An arginine stands beside a patch of proline, isoleucine, methionine and phenylalanine side chains on the strands and loops of the target, a PilZ domain-containing protein from Thalassoglobus. A 68-residue minibinder covers this site with three strands and nearby loops. All structures and binding effects here are computed rather than measured, and they may be mistaken.

Target: MSSSSKSTSETSTPVCRRKGERSPLPVEVKILVAERAISGIVRDVTMDTKGGGHAIGISLMHFEPLSVDSEYVCQTVTQVKQLPGEFKVQVRWCRYFEDEAFVSGGIIQ

Starting binder: MKKIVDFGNYILRIISFPKAVVYILESKETKEPVFFLKKRGSKKIKALPNSTEEEIKEYLKVLKKILQ

Predicted structure:
């Protein structure tokens, strides 16, 4: 009887990211900057599929720049299931699009 | 300031800001939206570049029909 397999343990291979991690969520928000609020729109959220289905990432559109690595308190204008009414975002990137509009991405704290 | 238009296989959300209007057109089938920005006083509508050119062209055709 020949020896059993020389099967290698599966090593990690690059795997396509799960499509369902990103969830479009076009809702209005207020982004608190210092002592004022600027208006914006959530574009999408990234849901934590391991930790019970709460949002861990977010993409925003807004009309003033935000500082990378800074934290901002955000308040949803309309109640939605995926986000608390108030939450904190650490901005990871911010870029200008056009017509005074900016797009940012960040981590929900 | 928010308006919602149901049009065929799409839902359009319109969010007005002091200097611009954002059109968010979502397919009911895929649930994927395309965001469009229009500066007040301009006739140009610009799509955010997070979708393919083909998707943007199709969505823009639909948006224009709704806005006629």
């Amino acid at each position: 009887m020949s020896s059993s397999s020389k099967s290698t343990s599966e090593t990690s291979t690059p795997v396509c990211r799960r499509k369902g991690e990103r969830s479009p969520l076009p809702v209005e928000v207020k982004i608190l900057v210092a002592e004022r609020a600027i208006s914006g729109i959530v574009r999408d959220v990234t849901m934590d599929t391991k930790g019970g289905g709460h949002a861990i990432g977010i993409s925003l559109m807004h009309f003033e720049p935000l500082s990378v690595d800074s934290e901002y308190v955000c308040q949803t204008v309309t109640q939605v299931k995926q986000l608390p009414g108030e939450f904190k975002v650490q901005v990871r990137w911010c870029r200008y699009f056009e017509d005074e509009a900016f797009v940012s991405g960040g981590i929900i704290q | 300031m928010k308006k919602i238009v149901d049009f065929g296989n799409y839902i359009l959300r319109i969010i007005s800001f002091p200097k611009a209007v954002v059109y968010i057109l979502e397919s009911k089938e895929t649930k994927e939206p395309v965001f469009f920005l229009k500066k007040r006083g301009s006739k140009k509508i610009k799509a955010l570049p997070n979708s393919t050119e083909e998707e943007i062209k199709e969505y823009l055709k639909v948006l224009k029909k709704i806005l006629q």

Substitutions are always in the binder. Each mutant is made from and compared with the reference, the best design so far.

## Mutant 1: two loop residues

Q: If K46→R/L48→K were adopted, would it be worth keeping for binding?

A: No, predicted binding declines sharply. In the reference, K46 forms a salt bridge with target E98, and L48 rests on target R43, M61 and F97. The mutant has no reliable pose, so its contacts are unknown. A lysine near the target's arginine may be repelled.

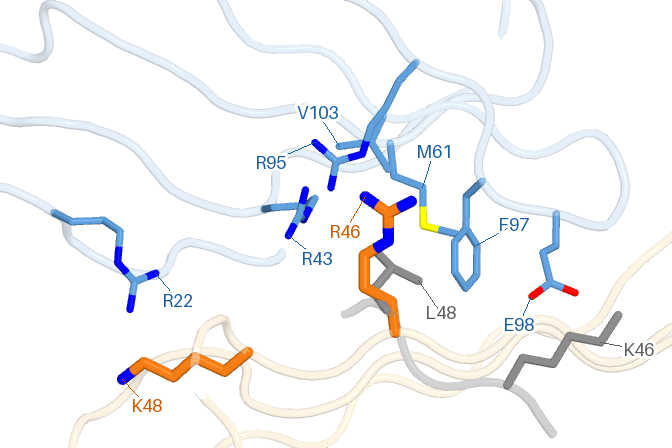
K46→R/L48→K laid onto the earlier pose near target R43, F97 and E98, with old side chains gray, new ones orange and target residues blue. Each close-up shows one of several predicted models, with close polar atoms joined by dashes; a bond that most other predictions lack is treated as absent in the text.

## Mutant 2: strands 2 and 4

Q: Would F17→W/E32→K be expected to disrupt binding?

A: Yes, modelled binding suffers. F17 lies against target S39, I41 and F63. Tryptophan hydrogen-bonds to S39 and reaches further, but binder A20 and L37 lose target F63, so the larger ring may displace its neighbors. Position 32 goes from grazing target P24 to having no stable partner.

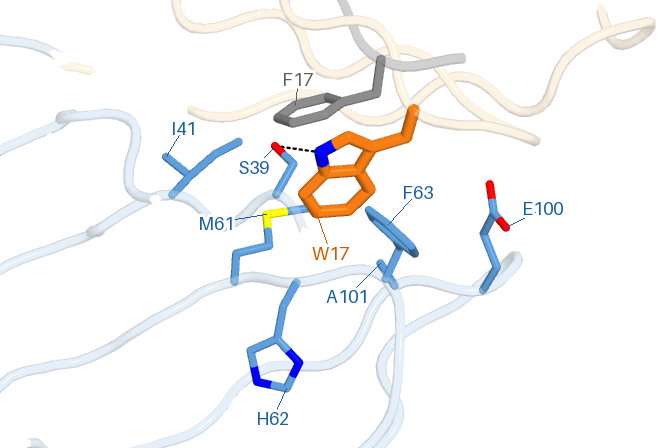
F17→W among target S39, I41, M61 and F63.

## Mutant 3: a pair of methionines

Q: Would swapping the reference for L37→M/K39→M improve our hit?

A: No, it is a predicted setback. On strand 4, M37 keeps leucine's contacts with target M61 and F97 but trades F63 for A101. M39 still touches target D99, though without lysine's complementary charge. Either change could be responsible.

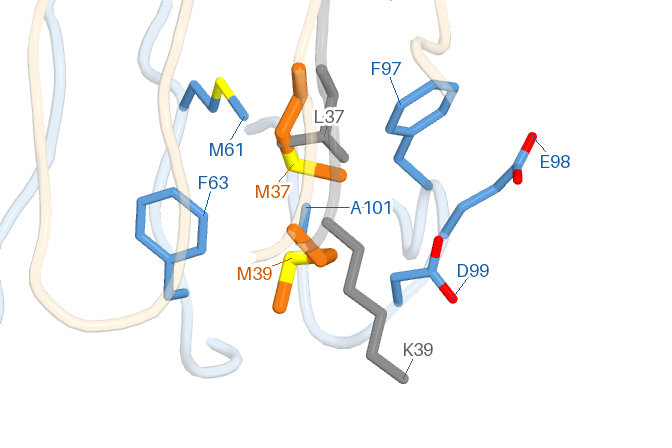
L37→M/K39→M near target M61, F63, F97 and D99.

## Mutant 4: positions 32 and 48

Q: Is E32→Y/L48→D predicted to be the better binder?

A: No, it is predicted to be far worse. D48 forms a salt bridge with target R43 but gives up leucine's packing on M61 and F97, while binder L37 loses M61 and binder K46 loses F97. In this setting, the ion pair may not repay the lost nonpolar contact. Y32 only brushes target R17, and its share is unknown.

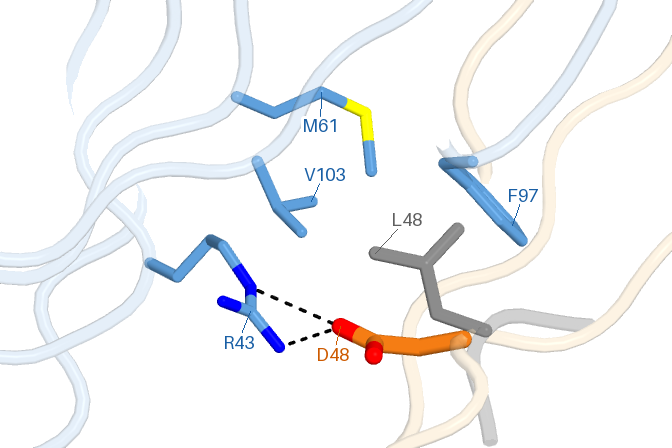
L48→D beside target R43, M61 and F97.

## Mutant 5: strands 2 and 3

Q: Will the target be bound less tightly after I15→F/E26→Q?

A: No, more tightly, by prediction. F15 keeps isoleucine's contacts with target E28 and I41 and adds V27, plausibly because a ring covers more of the strand surface. Q26 grazes target P24, where glutamate had no steady partner, and binder L37 gains target A101. The credit cannot be divided, and both substitutions enter the reference.

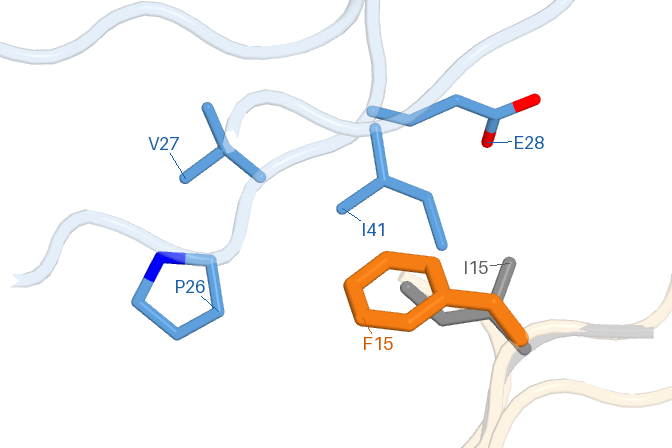
I15→F against target V27, E28 and I41.

## Mutant 6: tyrosine and arginine

Q: If F17→Y/L48→R were adopted, would it be worth keeping?

A: No, computed binding falls steeply. Y17 preserves phenylalanine's packing and adds a hydrogen bond to target E28. R48, however, hardly reaches target R43 and F97 and loses leucine's contacts with M61 and V103. As with lysine earlier, positive charge near the target's arginine is the likelier problem.

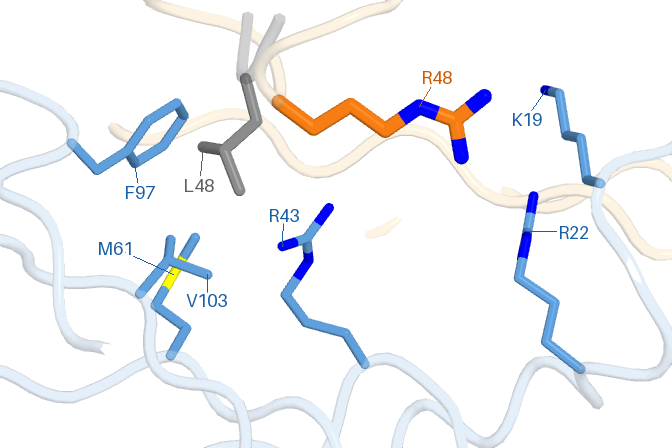
L48→R near target R22, R43, M61 and F97.

## Mutant 7: along strand 4

Q: Would L37→Q/K39→I disrupt binding?

A: Yes, severely, in the prediction. L37 nestles among target M61, F63, F97 and A101, whereas glutamine exchanges all that for a hydrogen bond to the backbone of target E98. A polar amide seems ill suited to this greasy patch. I39 stays on target D99 but lacks lysine's charge.

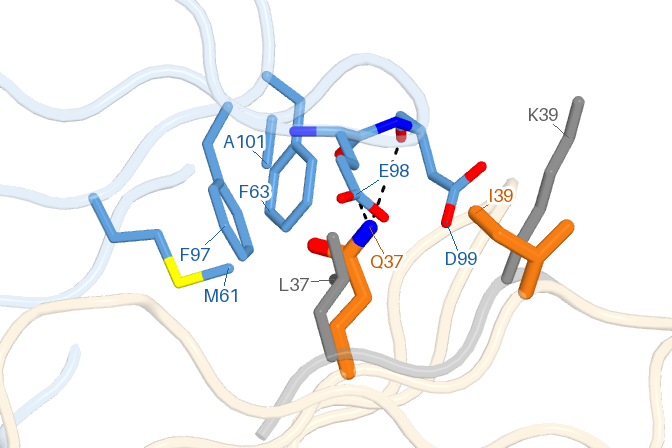
L37→Q/K39→I near target M61, F97, E98 and D99.

## Mutant 8: positions 13 and 35

Q: Would replacing the reference with R13→E/F35→Y improve our hit?

A: No, the prediction is a step back. Y35 stays against target R43, as phenylalanine does, and hydrogen-bonds to its backbone. But E13 retains little of arginine's contact with target P26, and binder I24 loses that proline too. Uncovering it may cost more than the hydrogen bond returns.

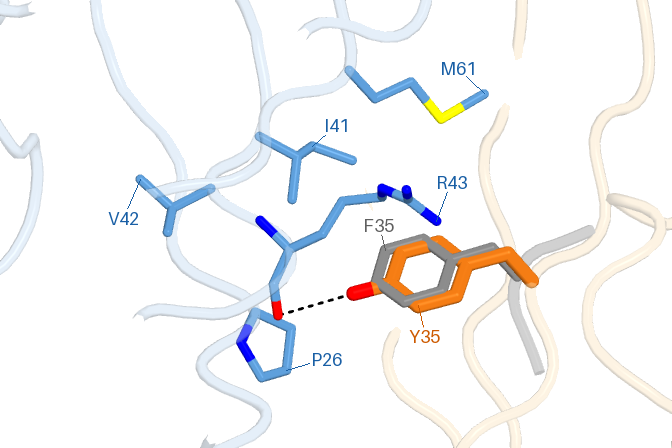
F35→Y near target P26, V42 and R43.

## Mutant 9: valine and methionine

Q: Is F15→V/L48→M predicted to be the better binder?

A: No, it is predicted to be comparable, so the reference stands. V15 holds target E28 and I41 but loses V27, and M48 keeps only F97 among leucine's target partners. Binder V22 and F35 gain target F63 and P26, respectively, which may compensate. Neither F15 nor L48 appears indispensable.

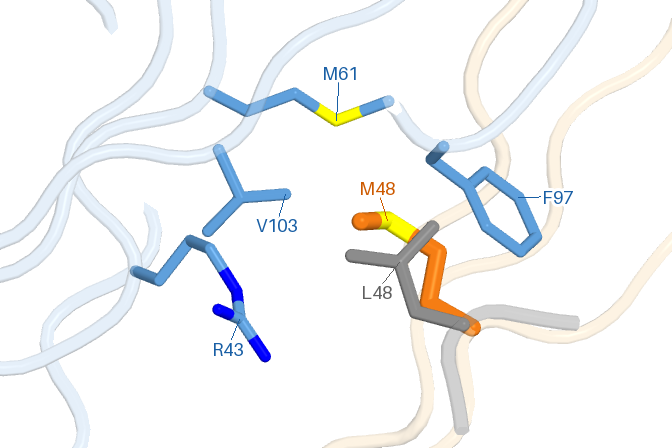
L48→M near target R43, M61 and F97.

## Mutant 10: glycine and proline

Q: Will the target be held less tightly after K39→G/K46→P?

A: Yes, less tightly in the model. K46 forms salt bridges with target E98 and D99 and leans on F97, while proline makes no lasting contact. G39 keeps only a trace of lysine's contact with D99. Removing both positive charges probably weakens the hold on this acidic loop, and binder L37 also slips off target M61, F63 and A101.

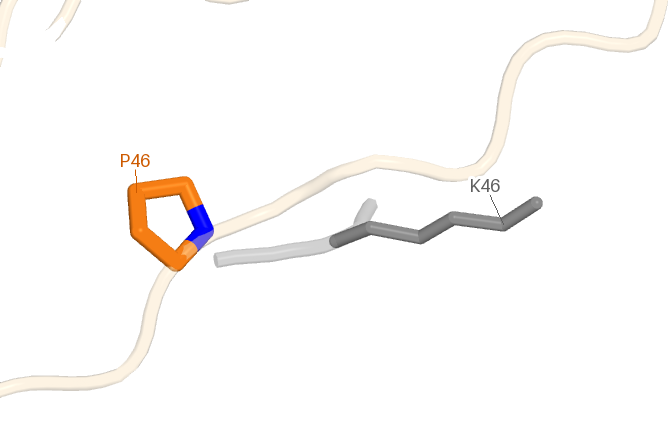
K46→P, with the old binder laid onto the new pose and no target residue close enough to draw.

## Mutant 11: facing the prolines

Q: If R13→K/P33→E were adopted, would it be worth keeping?

A: No, binding is expected to decline. K13 touches target P26 as arginine does, and E33 keeps proline's contact with target P24 while adding P26. These contacts do not explain the decline.

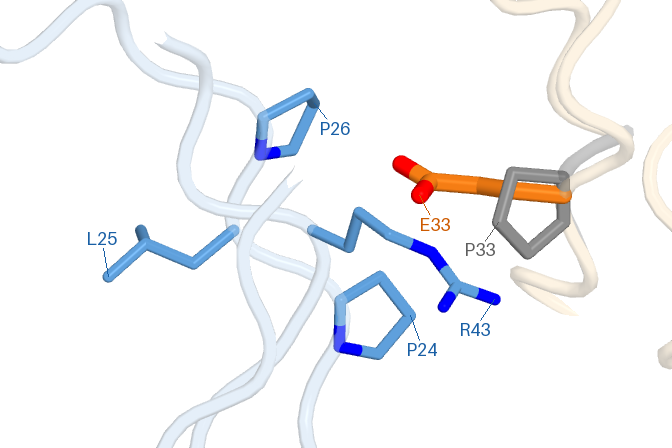
P33→E beside target P24 and P26.

## Mutant 12: tryptophan and glutamine

Q: Would F35→W/K39→Q disrupt binding?

A: No, predicted binding looks undisturbed, and the reference stays. F35 rests only on target R43, while tryptophan spans P26, I41, R43 and M61. Q39 still meets target D99, now uncharged. Binder L37 loses target M61 and binder L48 loses target R43 and V103, so gains and losses may cancel.

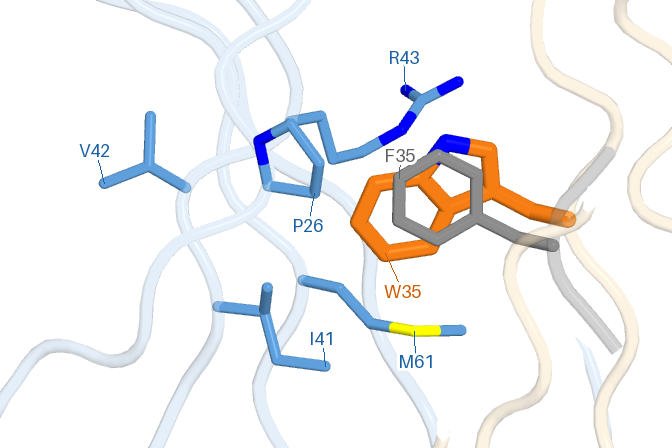
F35→W across target P26, I41, R43 and M61.

## Mutant 13: positions 37 and 46

Q: Would swapping the reference for L37→Q/K46→R improve our hit?

A: No, it is a large predicted setback. R46 preserves lysine's salt bridges with target E98 and D99, though not its packing on F97. Q37 hydrogen-bonds to the E98 backbone and touches target M61, but loses F63, F97 and A101. Both Q37 mutants fare badly, which suggests this position needs a nonpolar side chain, although neither isolates it.

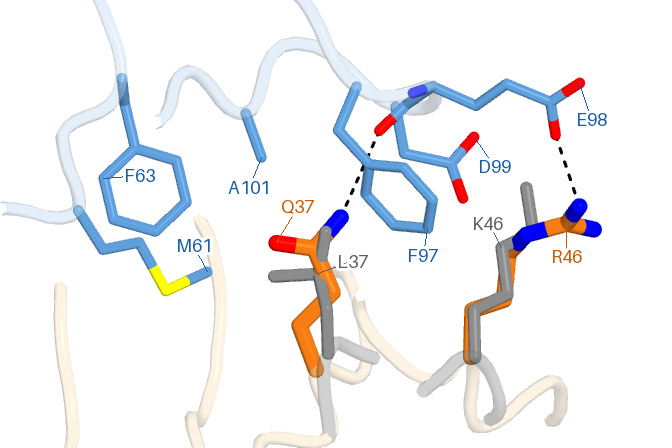
L37→Q/K46→R near target M61, F97, E98 and D99.

## Mutant 14: strand 4 and the following loop

Q: Is F35→W/N50→D predicted to be the better binder?

A: Yes, it is predicted to be better. W35 again extends from target R43 to P26, I41 and M61. D50 turns asparagine's glancing contact with R43 into a salt bridge, while binder L48 withdraws from that arginine. Since W35 with Q39 only breaks even, the aspartate, the retained K39 or both may make the difference. W35 and D50 join the reference.

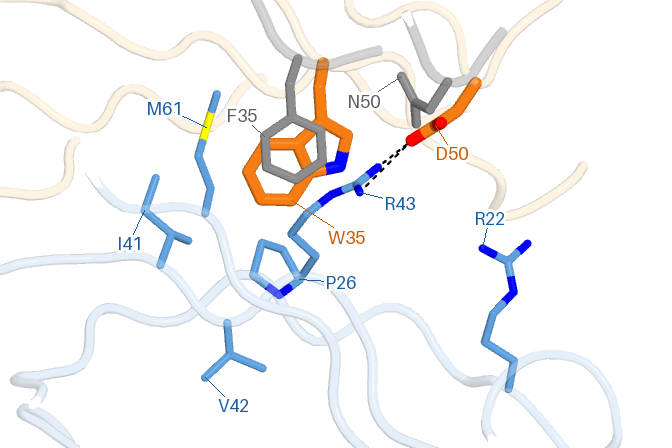
F35→W/N50→D around target P26, I41, R43 and M61.

## Mutant 15: positions 31 and 35

Q: Will the target be bound less tightly after K31→F/W35→I?

A: Yes, much less tightly, according to the model. I35 reaches only target R43, abandoning tryptophan's contacts with P26, I41 and M61. F31 merely skims target P24, as lysine does. The likely lesson is that a short nonpolar side chain cannot span this surface.

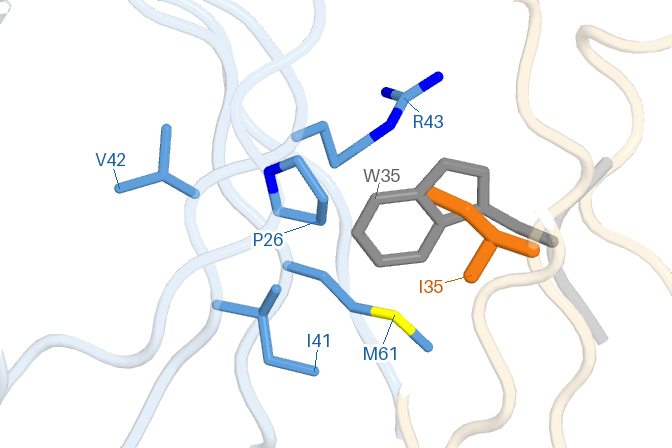
W35→I near target P26, I41, R43 and M61.

## Mutant 16: positions 19 and 35

Q: If K19→Y/W35→Q were adopted, would it be worth keeping?

A: No, predicted binding drops a long way. Q35 hydrogen-bonds to target R43 but loses tryptophan's other partners. In the loop between strands 2 and 3, tyrosine replaces K19's salt bridge to target E100 with a faint touch. Both losses plausibly contribute.

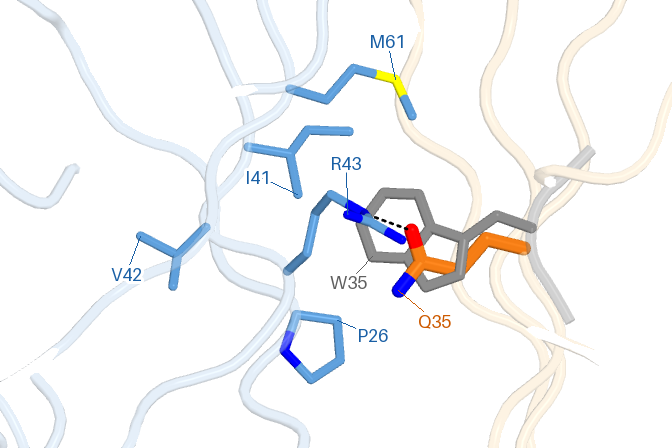
W35→Q near target P26, I41, R43 and M61.

## Mutant 17: valine and aspartate

Q: Would I24→V/L48→D disrupt binding?

A: No, it enhances predicted binding, and both substitutions are kept. V24 sits on target P26 just as isoleucine does. D48 gives up target M61, stays against F97 and forms salt bridges with R43 and R95. Binder D50 shifts from R43 to R95, and binder W35 gains F97.

The same aspartate accompanies a large predicted loss in mutant 4. Here W35 already covers target M61, which may free position 48 to pair with the arginines. The accompanying substitution and other reference residues also differ, so this remains an inference.

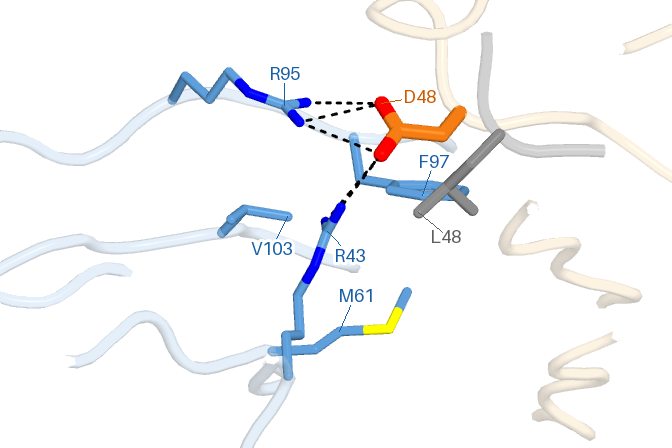
L48→D among target R43, R95 and F97.

## What the target wants

The best design is mutant 17, carrying I15→F/I24→V/E26→Q/F35→W/L48→D/N50→D. It is predicted to bind far better than the start, with a confidently modelled interface.

Final binder: MKKIVDFGNYILRIFSFPKAVVYVLQSKETKEPVWFLKKRGSKKIKADPDSTEEEIKEYLKVLKKILQ

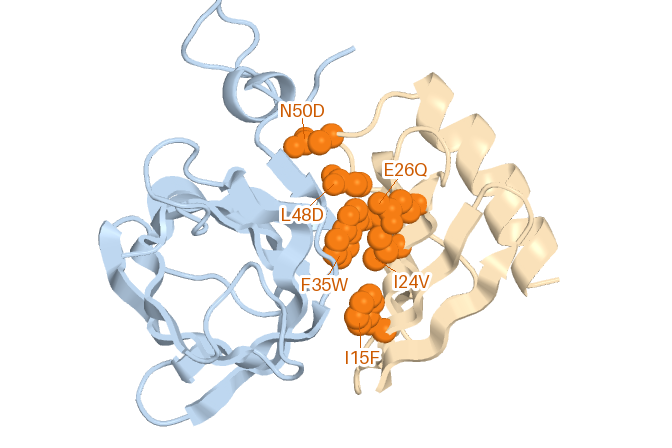
The final complex, with the target pale blue, the binder pale orange and side chains that differ from the start as orange spheres.

The predictions favor a nonpolar center. Binder W35 spans target P26, I41, R43, M61 and F97, with L37 beside it on F97 and A101. Binder F15, F17 and V22 surround target I41, while R13, V24 and P33 cover the target's two prolines. Positions 15 and 24 appear to tolerate valine.

Around that center, they favor complementary charges: lysines at binder positions 19, 39 and 46 facing target E100, D99 and E98, and aspartates at 48 and 50 facing target R43 and R95. D48 is favored only in the design that also has V24, W35 and D50.

They argue against positive charge at binder position 48, glutamine at 37, isoleucine or glutamine at 35, and trading packing for a lone hydrogen bond. Because every mutant pairs two substitutions, these preferences are inferred rather than isolated.